The target was DNA polymerase III subunit psi from Vibrio tapetis.

Target sequence: MSQHPYLEEMQIDQWIIHRPDNLVYGKDTRVISLSDDCLLLLVASGIPVGNDVEFFAKVAKSFGVALSQAQFIQASALDNVEVNDSTEWIWLTGMPEAAIQAVKQRWPDKKILSSLPLNQINDNNIERRALWQQIKSYE

Starting minibinder sequence: SSRSLFQKGQFYSGLLQHKKMKGEKDKETLEEAKEMVKKMEKQGEKSENFQNIIKIVKELIKELENQ

Folding the sequences together gives this model.
């Protein structure tokens, strides 16, 4: 098994973590605000790359969302995210059922998609069909 | 915000790199990436990482157009 470091060249999302912009005297809060044009929030273990970003873009396009209208967070950031009225879709990947239900209760007016991690559904017809059925249920 | 634009730059950088490896052009994706670069340049963010992602995306667009 080879541990090749070329993937580390693409891990520049660490840039967004080392800027603690919201530190204030007496309270340390980190609120993640989504942009006004964010239609889709992806919750995943990492930003999608390779085949996974292509799959992500194709799925989002199937319900009218361009990749420029998506944002990503890790599941650990869910407690700190503020979704806005424009964020119509929340796509949860690789999350336990209790966490999925908590998200549905927190945002009952949003379209919630749940699936395995992206790299486990791209070539899996059963999981792709299950995801498609969820998308169709909101039409 | 600069953070959301940076993520969108990361999305397009990854997608365009993947298209390059497959030898695919995808005109729609190229035009989307060009619009994203314009928005990122208009943002005025001077961070080295932000500027580097702009350069990477611009280079990938150029490579795919010449392919």
């Amino acid at each position: 098994m080879s541990q090749h470091p070329y993937l580390e060249e693409m891990q520049i999302d660490q840039w967004i973590i080392h800027r603690p912009d919201n530190l204030v005297y007496g309270k340390d809060t980190r609120v993640i605000s989504l942009s006004d044009d964010c239609l889709l929030l992806l919750v995943a273990s990492g930003i999608p790359v390779g085949n996974d970003v292509e799959f992500f873009a194709k799925v989002a396009k199937s319900f009218g969302v361009a990749l420029s209208q998506a944002q990503f967070i890790q599941a650990s950031a869910l407690d700190n995210v503020e979704v806005n009225d424009s964020t119509e879709w929340i796509w949860l990947t690789g999350m336990p059922e209790a966490a999925i239900q908590a998200v549905k209760q927190r945002w009952p007016d949003k379209k919630i998609l749940s699936s395995l991690p992206l790299n486990q559904i791209n070539d899996n017809n059963i999981e792709r069909r299950a995801l498609w059925q969820q998308i169709k249920s909101y039409e | 915000s600069s953070r959301s634009l940076f993520q969108k730059g990361q999305f397009y950088s990854g997608l365009l790199q993947h298209k390059k490896m497959k030898g695919e052009k995808d005109k729609e994706t190229l035009e989307e990436a060009k619009e994203m670069v314009k928005k990122m340049e208009k943002q005025g963010e001077k961070s080295e990482n932000f500027q580097n992602i702009i350069k990477i995306v611009k280079e990938l667009i150029k490579e795919l157009e010449n392919q």

All structures and binding effects described here were predicted by computation, not measured experimentally.

## Design 1: K8Y

Computed binding fell sharply with K8Y, in the binder's first helix. The lysine had formed a salt bridge with target D37 and hydrogen bonds to S35 and the S68 backbone. A bulky, uncharged tyrosine probably suited this polar site poorly, and the binder could no longer be placed reliably.

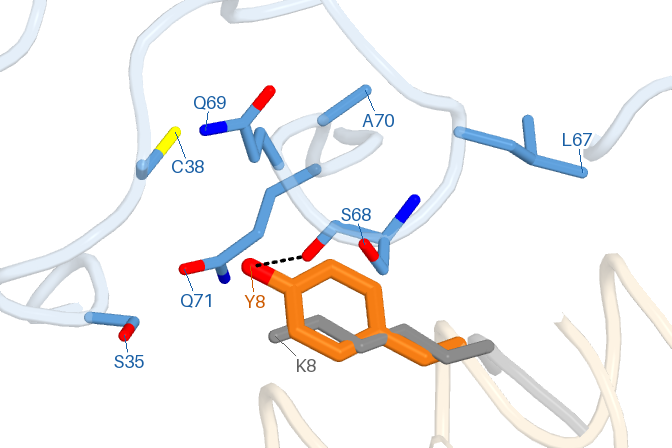
K8Y near target S35, S68 and Q71, with the old side chain gray, the new one orange and target residues blue. Each close-up shows one of several predicted models, with close polar atoms joined by dashes; the description keeps to bonds found in a majority of the models.

## Design 2: I56R

The replacement I56R, in the third helix, was computed to be favorable, and this design became the reference. Neither residue touched the target consistently, so the contacts did not explain the gain.

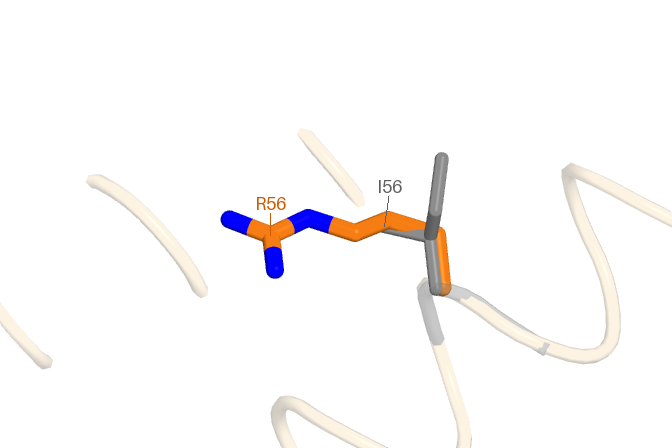
I56R, with no target residue near enough to be drawn.

## Design 3: F11W and E28L

Together, F11W and E28L were expected to hurt binding severely. Binder F11 had occupied a hydrophobic patch including target I47, P48, L67 and F72, while E28, in the second helix, had paired with target K61. No dependable complex emerged. Tryptophan may have crowded the patch and leucine could not form the salt bridge, but their effects were inseparable.

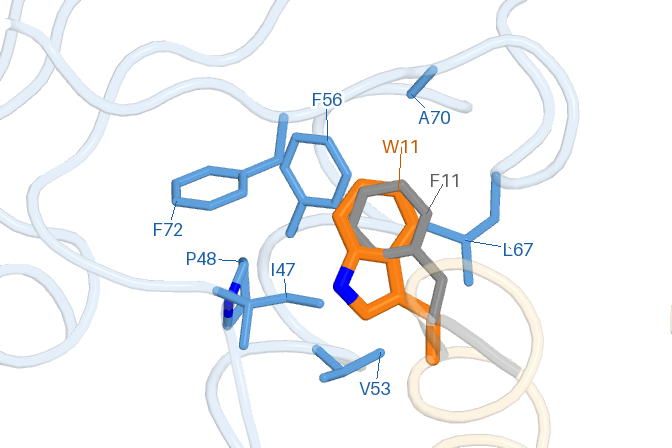
F11W among target I47, P48, L67 and F72.

## Design 4: Q7R and E28R

Combining Q7R with E28R sent computed binding steeply down. Binder Q7 had rested against target F72 and hydrogen-bonded to its backbone. The longer arginine may have disrupted that fit, while R28 would have brought a like charge toward target K61. With the binder's placement uncertain, either could have been responsible.

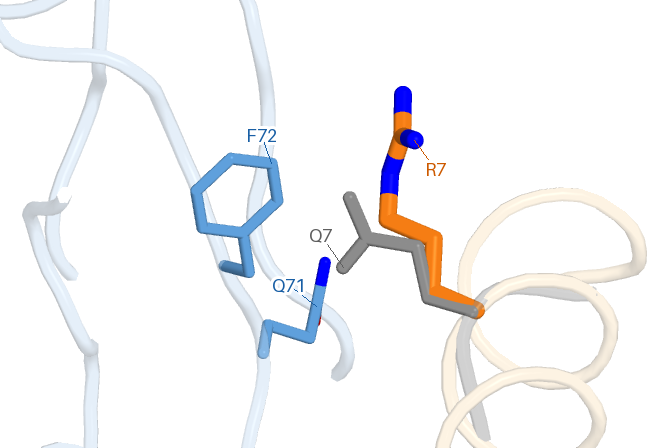
Q7R near target Q71 and F72, overlaid on the earlier pose.

## Design 5: K39R

Computed binding went up with K39R, in the second helix, and the replacement was kept. The lysine had made no lasting target contact, whereas arginine formed a salt bridge with target D37. Its longer reach and broad charged group probably outweighed the loss of binder K8's hydrogen bond to the target's S68 backbone.

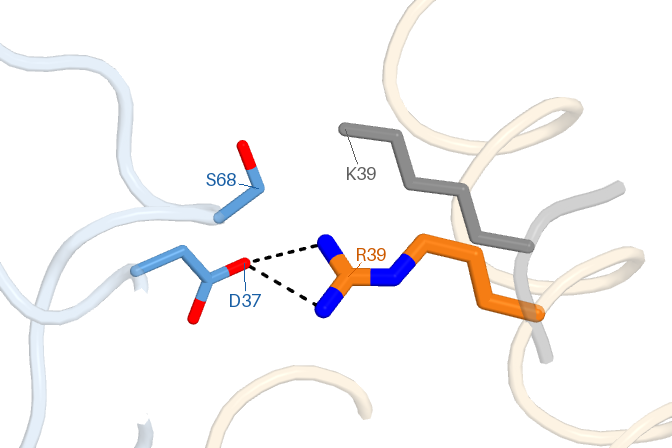
K39R beside target D37 and S68.

## Design 6: Q10M, G14S and H18V

Q10M, G14S and H18V, all in the first helix, were jointly computed to be favorable and entered the reference. M10 retained the contact with target I47, and S14 packed against V53, which glycine had only grazed. V18 stayed against target G50 and E54 but gave up histidine's hydrogen bonds to N51 and E54. Binder F11 also exchanged target Q71 and F72 for V53. Better nonpolar packing may have compensated for the lost bonds, although no replacement could be credited individually.

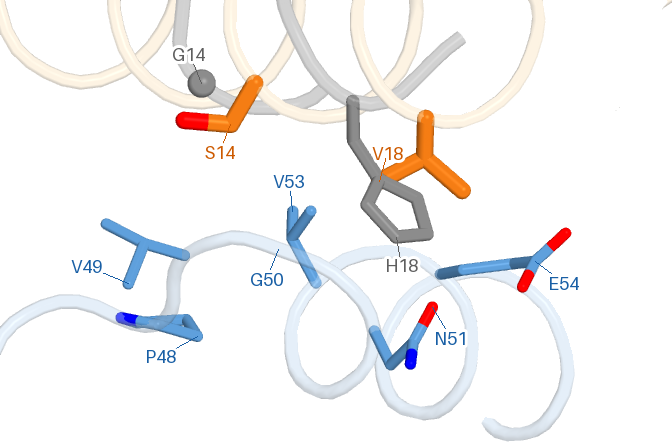
H18V and G14S near target G50, N51, V53 and E54.

## Design 7: K22E, E28A and E32M

The combination of K22E, E28A and E32M was computed to be strongly unfavorable. Binder K22 and E28 had formed salt bridges with target E54 and K61, respectively, while E32 had only brushed A66. Reversing one charge and removing the other plausibly explained why no reliable arrangement was found, though the individual effects were unresolved.

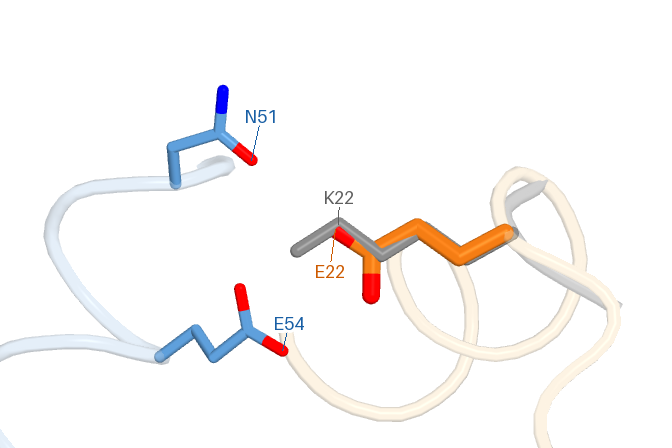
K22E near target N51 and E54, overlaid on the earlier pose.

## Design 8: S4Q

S4Q, near the start of the first helix, left computed binding essentially unchanged and was not retained. Serine had touched target Q71, whereas glutamine hydrogen-bonded to S33 and lay against S35. These peripheral polar contacts may have been worth little in competition with water.

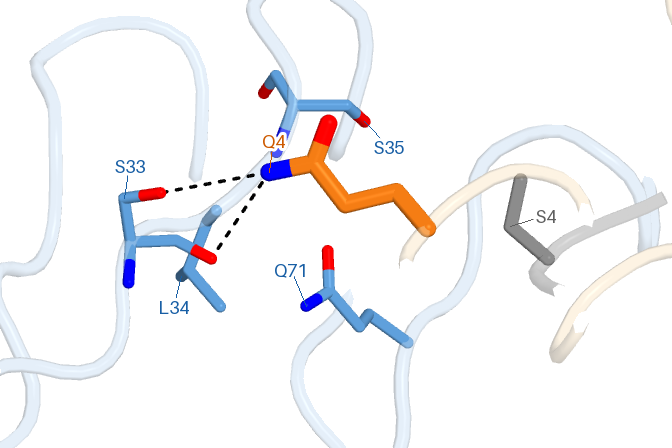
S4Q near target S33, S35 and Q71.

## Design 9: Y12F and L15N

Computed binding dropped markedly when Y12F and L15N were made in the first helix. F12 still packed against target L67 and S68 but lacked the hydroxyl for tyrosine's hydrogen bond to the S68 backbone. The polar N15 kept leucine's contact with target L67 but lost E54. The binder moved, and its K19 salt bridge to E54 disappeared. Either replacement could have driven the decline.

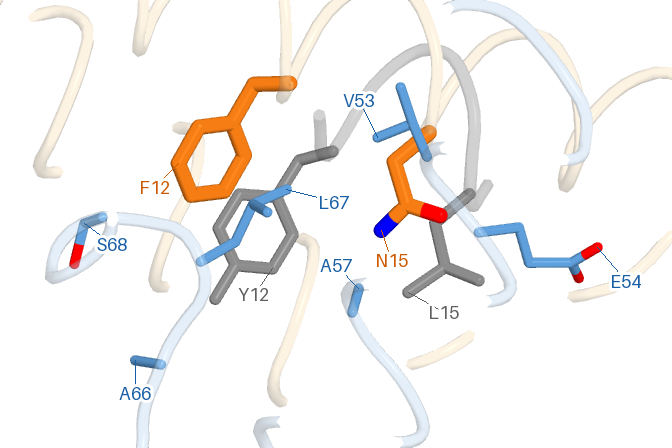
L15N and Y12F near target E54, L67 and S68.

## Design 10: S4T

S4T was expected neither to help nor to hurt, and the reference stood. Threonine touched target Q71 as serine had. Together with S4Q, this suggested a tolerant position at the interface edge.

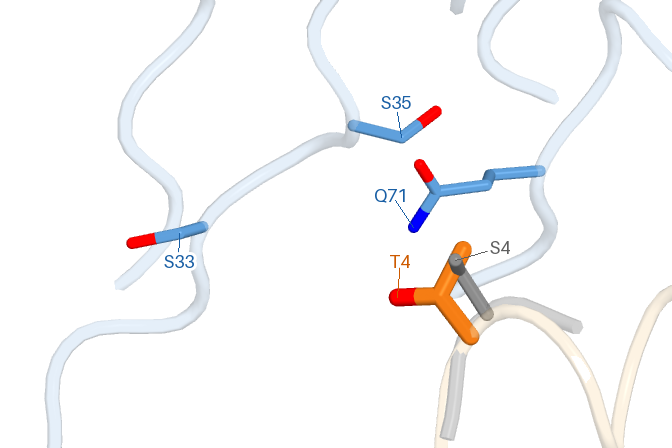
S4T near target S33, S35 and Q71.

## Design 11: R3H, F11V and E24D

With R3H, F11V and E24D, computed binding went down. Phenylalanine had contacted target I47, P48, V53, L67 and A70, but valine reached only L67. Binder position 3 remained without a stable contact, and D24, in a loop, preserved the like charge near target E54. An underfilled hydrophobic patch was the likeliest cause, although F11V was not tested alone.

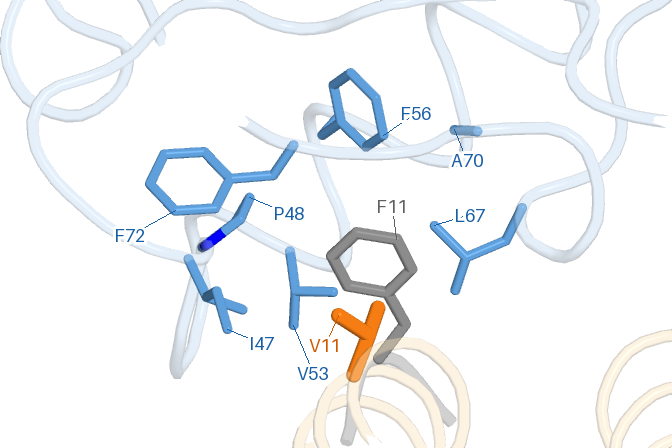
F11V among target I47, P48, V53, L67 and A70.

## Design 12: Y12N

On its own, Y12N was computed to be highly unfavorable. Asparagine kept neither tyrosine's packing on target L67 and S68 nor its hydrogen bond to the S68 backbone, and the binder shifted. The tyrosine therefore appeared to be an anchor, for which a short polar side chain was no substitute.

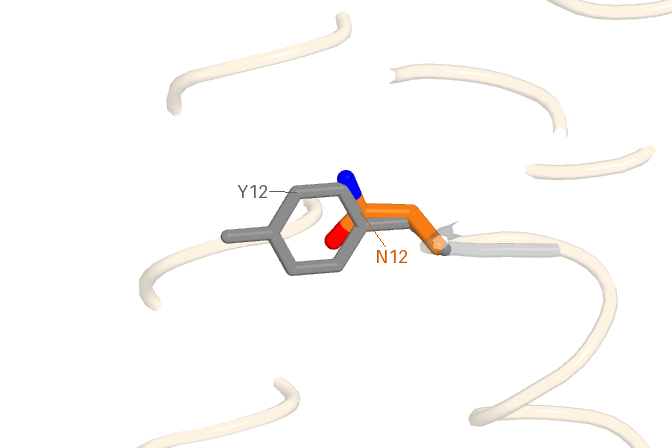
Y12N, with the old binder overlaid on the new pose and no target residue within drawing range.

## Design 13: F11L

F11L made little difference to computed binding and was not carried forward. Leucine held on to target I47, P48 and L67 but lost V53 and A70, while the binder moved and its L15 met V53. The patch apparently did not require an aromatic ring.

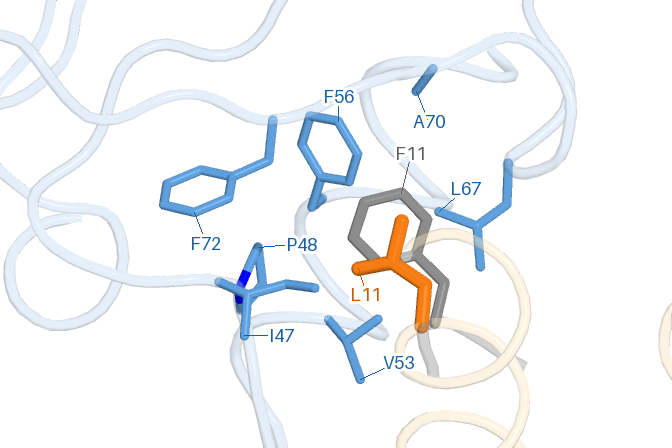
F11L among target I47, P48, V53 and L67.

## Design 14: R3A

Computed binding held steady with R3A, leaving the reference unchanged. Arginine had lacked a persistent target contact, and alanine only grazed target W15 as the binder shifted. The charge at this end of the first helix seemed dispensable.

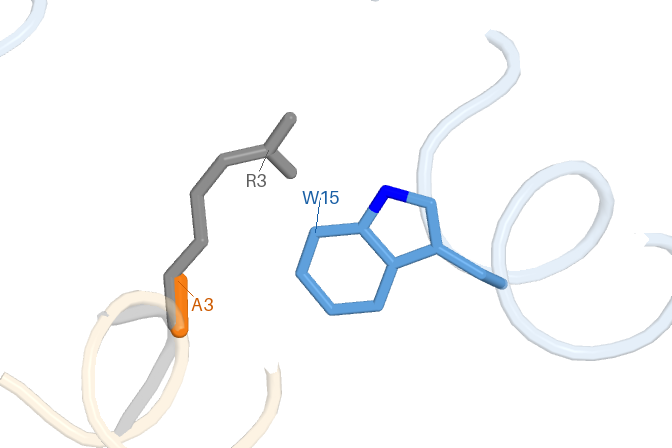
R3A near target W15, with the old binder overlaid on the new pose.

## Design 15: R3H

R3H alone was computed to be neutral and was not adopted. Histidine made only a glancing contact with target Q71, where arginine had made no stable one. This pointed away from R3H as the cause of the decline in design 11.

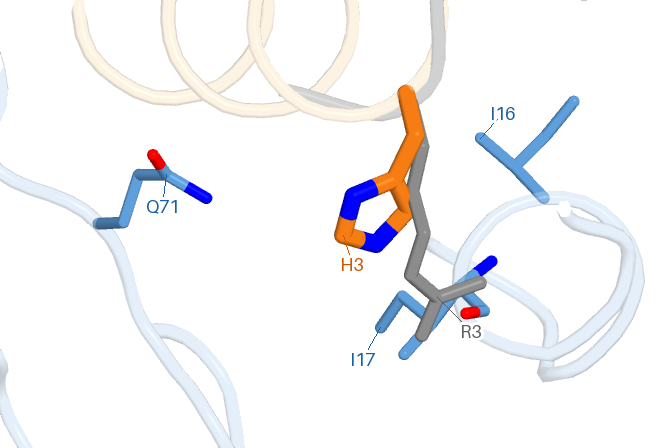
R3H near target I16, I17 and Q71, with the old binder overlaid on the new pose.

## Design 16: F11M and M36I

The pair F11M and M36I was expected to help binding, and this design became the reference. M11 preserved phenylalanine's contacts with target I47, P48, V53 and L67, giving up A70, while I36, in the second helix, touched target S68 as methionine had. The binder shifted, so that its S14 left V53, packed against V49 and hydrogen-bonded to the G50 backbone, and its K19 lost the salt bridge to E54. A flexible methionine may have allowed a better fit, but M36I could also have contributed.

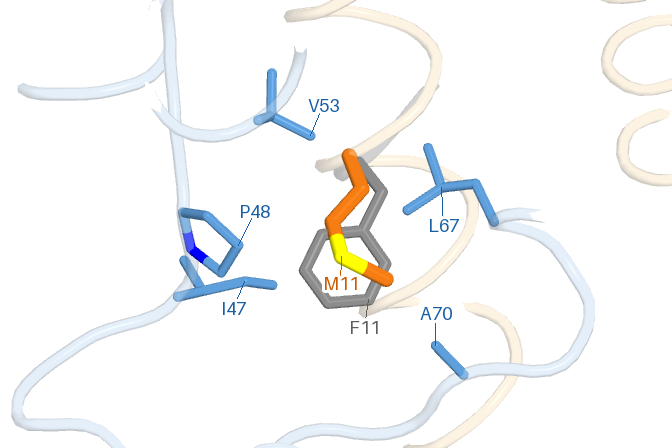
F11M among target I47, P48, V53 and L67, with the old binder overlaid on the new pose.

## Design 17: V18L

V18L had no appreciable effect on computed binding and was not kept. Leucine retained valine's contact with target E54 but lost G50, while binder K19 regained its salt bridge to E54. These changes may have offset one another.

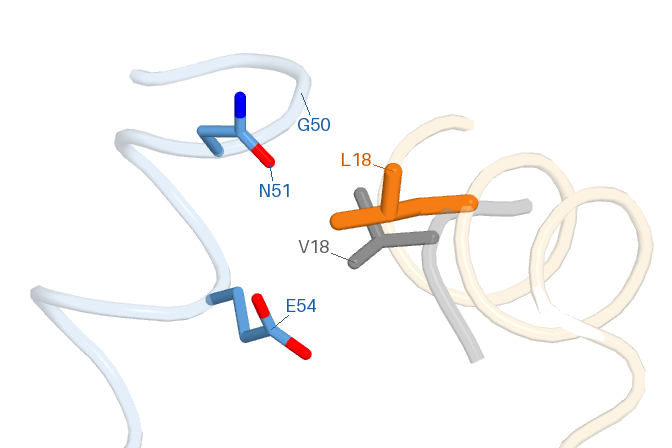
V18L near target G50, N51 and E54.

## The final design and the target's preferences

Design 16 was the best overall, with a confidently modelled interface and far better predicted binding than the starting design. It carried Q10M, F11M, G14S, H18V, M36I, K39R and I56R.

Final sequence: SSRSLFQKGMMYSSLLQVKKMKGEKDKETLEEAKEIVKRMEKQGEKSENFQNIIKRVKELIKELENQ

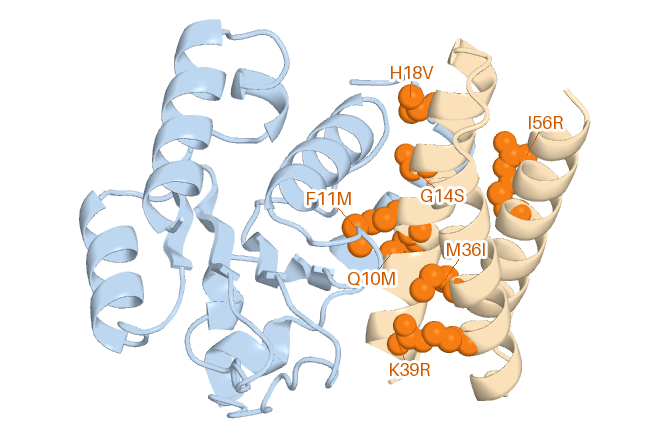
The final complex, with the target pale blue, the binder pale orange and side chains that differ from the start as orange spheres.

The predictions favored an interface carried by the binder's first helix. Position 11 called for a medium to large hydrophobic side chain against target I47, P48, V53 and L67, with methionine, phenylalanine and leucine all accommodated. Position 12 favored tyrosine, which combined packing with a hydrogen bond to the target's S68 backbone. Nonpolar residues at binder positions 10, 15 and 18 and a serine at 14 accompanied this core, although their separate contributions were not established.

Around the core, the predictions favored complementary charges: binder R39 opposite target D37, K22 opposite E54 and E28 opposite K61. They also favored retaining binder K8 and the Q7 hydrogen bond to the target's F72 backbone, whereas positions 3 and 4 were tolerant. The clearest replacements to avoid were K8Y and Y12N. On evidence from combined replacements only, the predictions also argued against valine or tryptophan at 11, arginine at 7, Y12F with L15N, and the loss of the native charges at binder positions 22 and 28.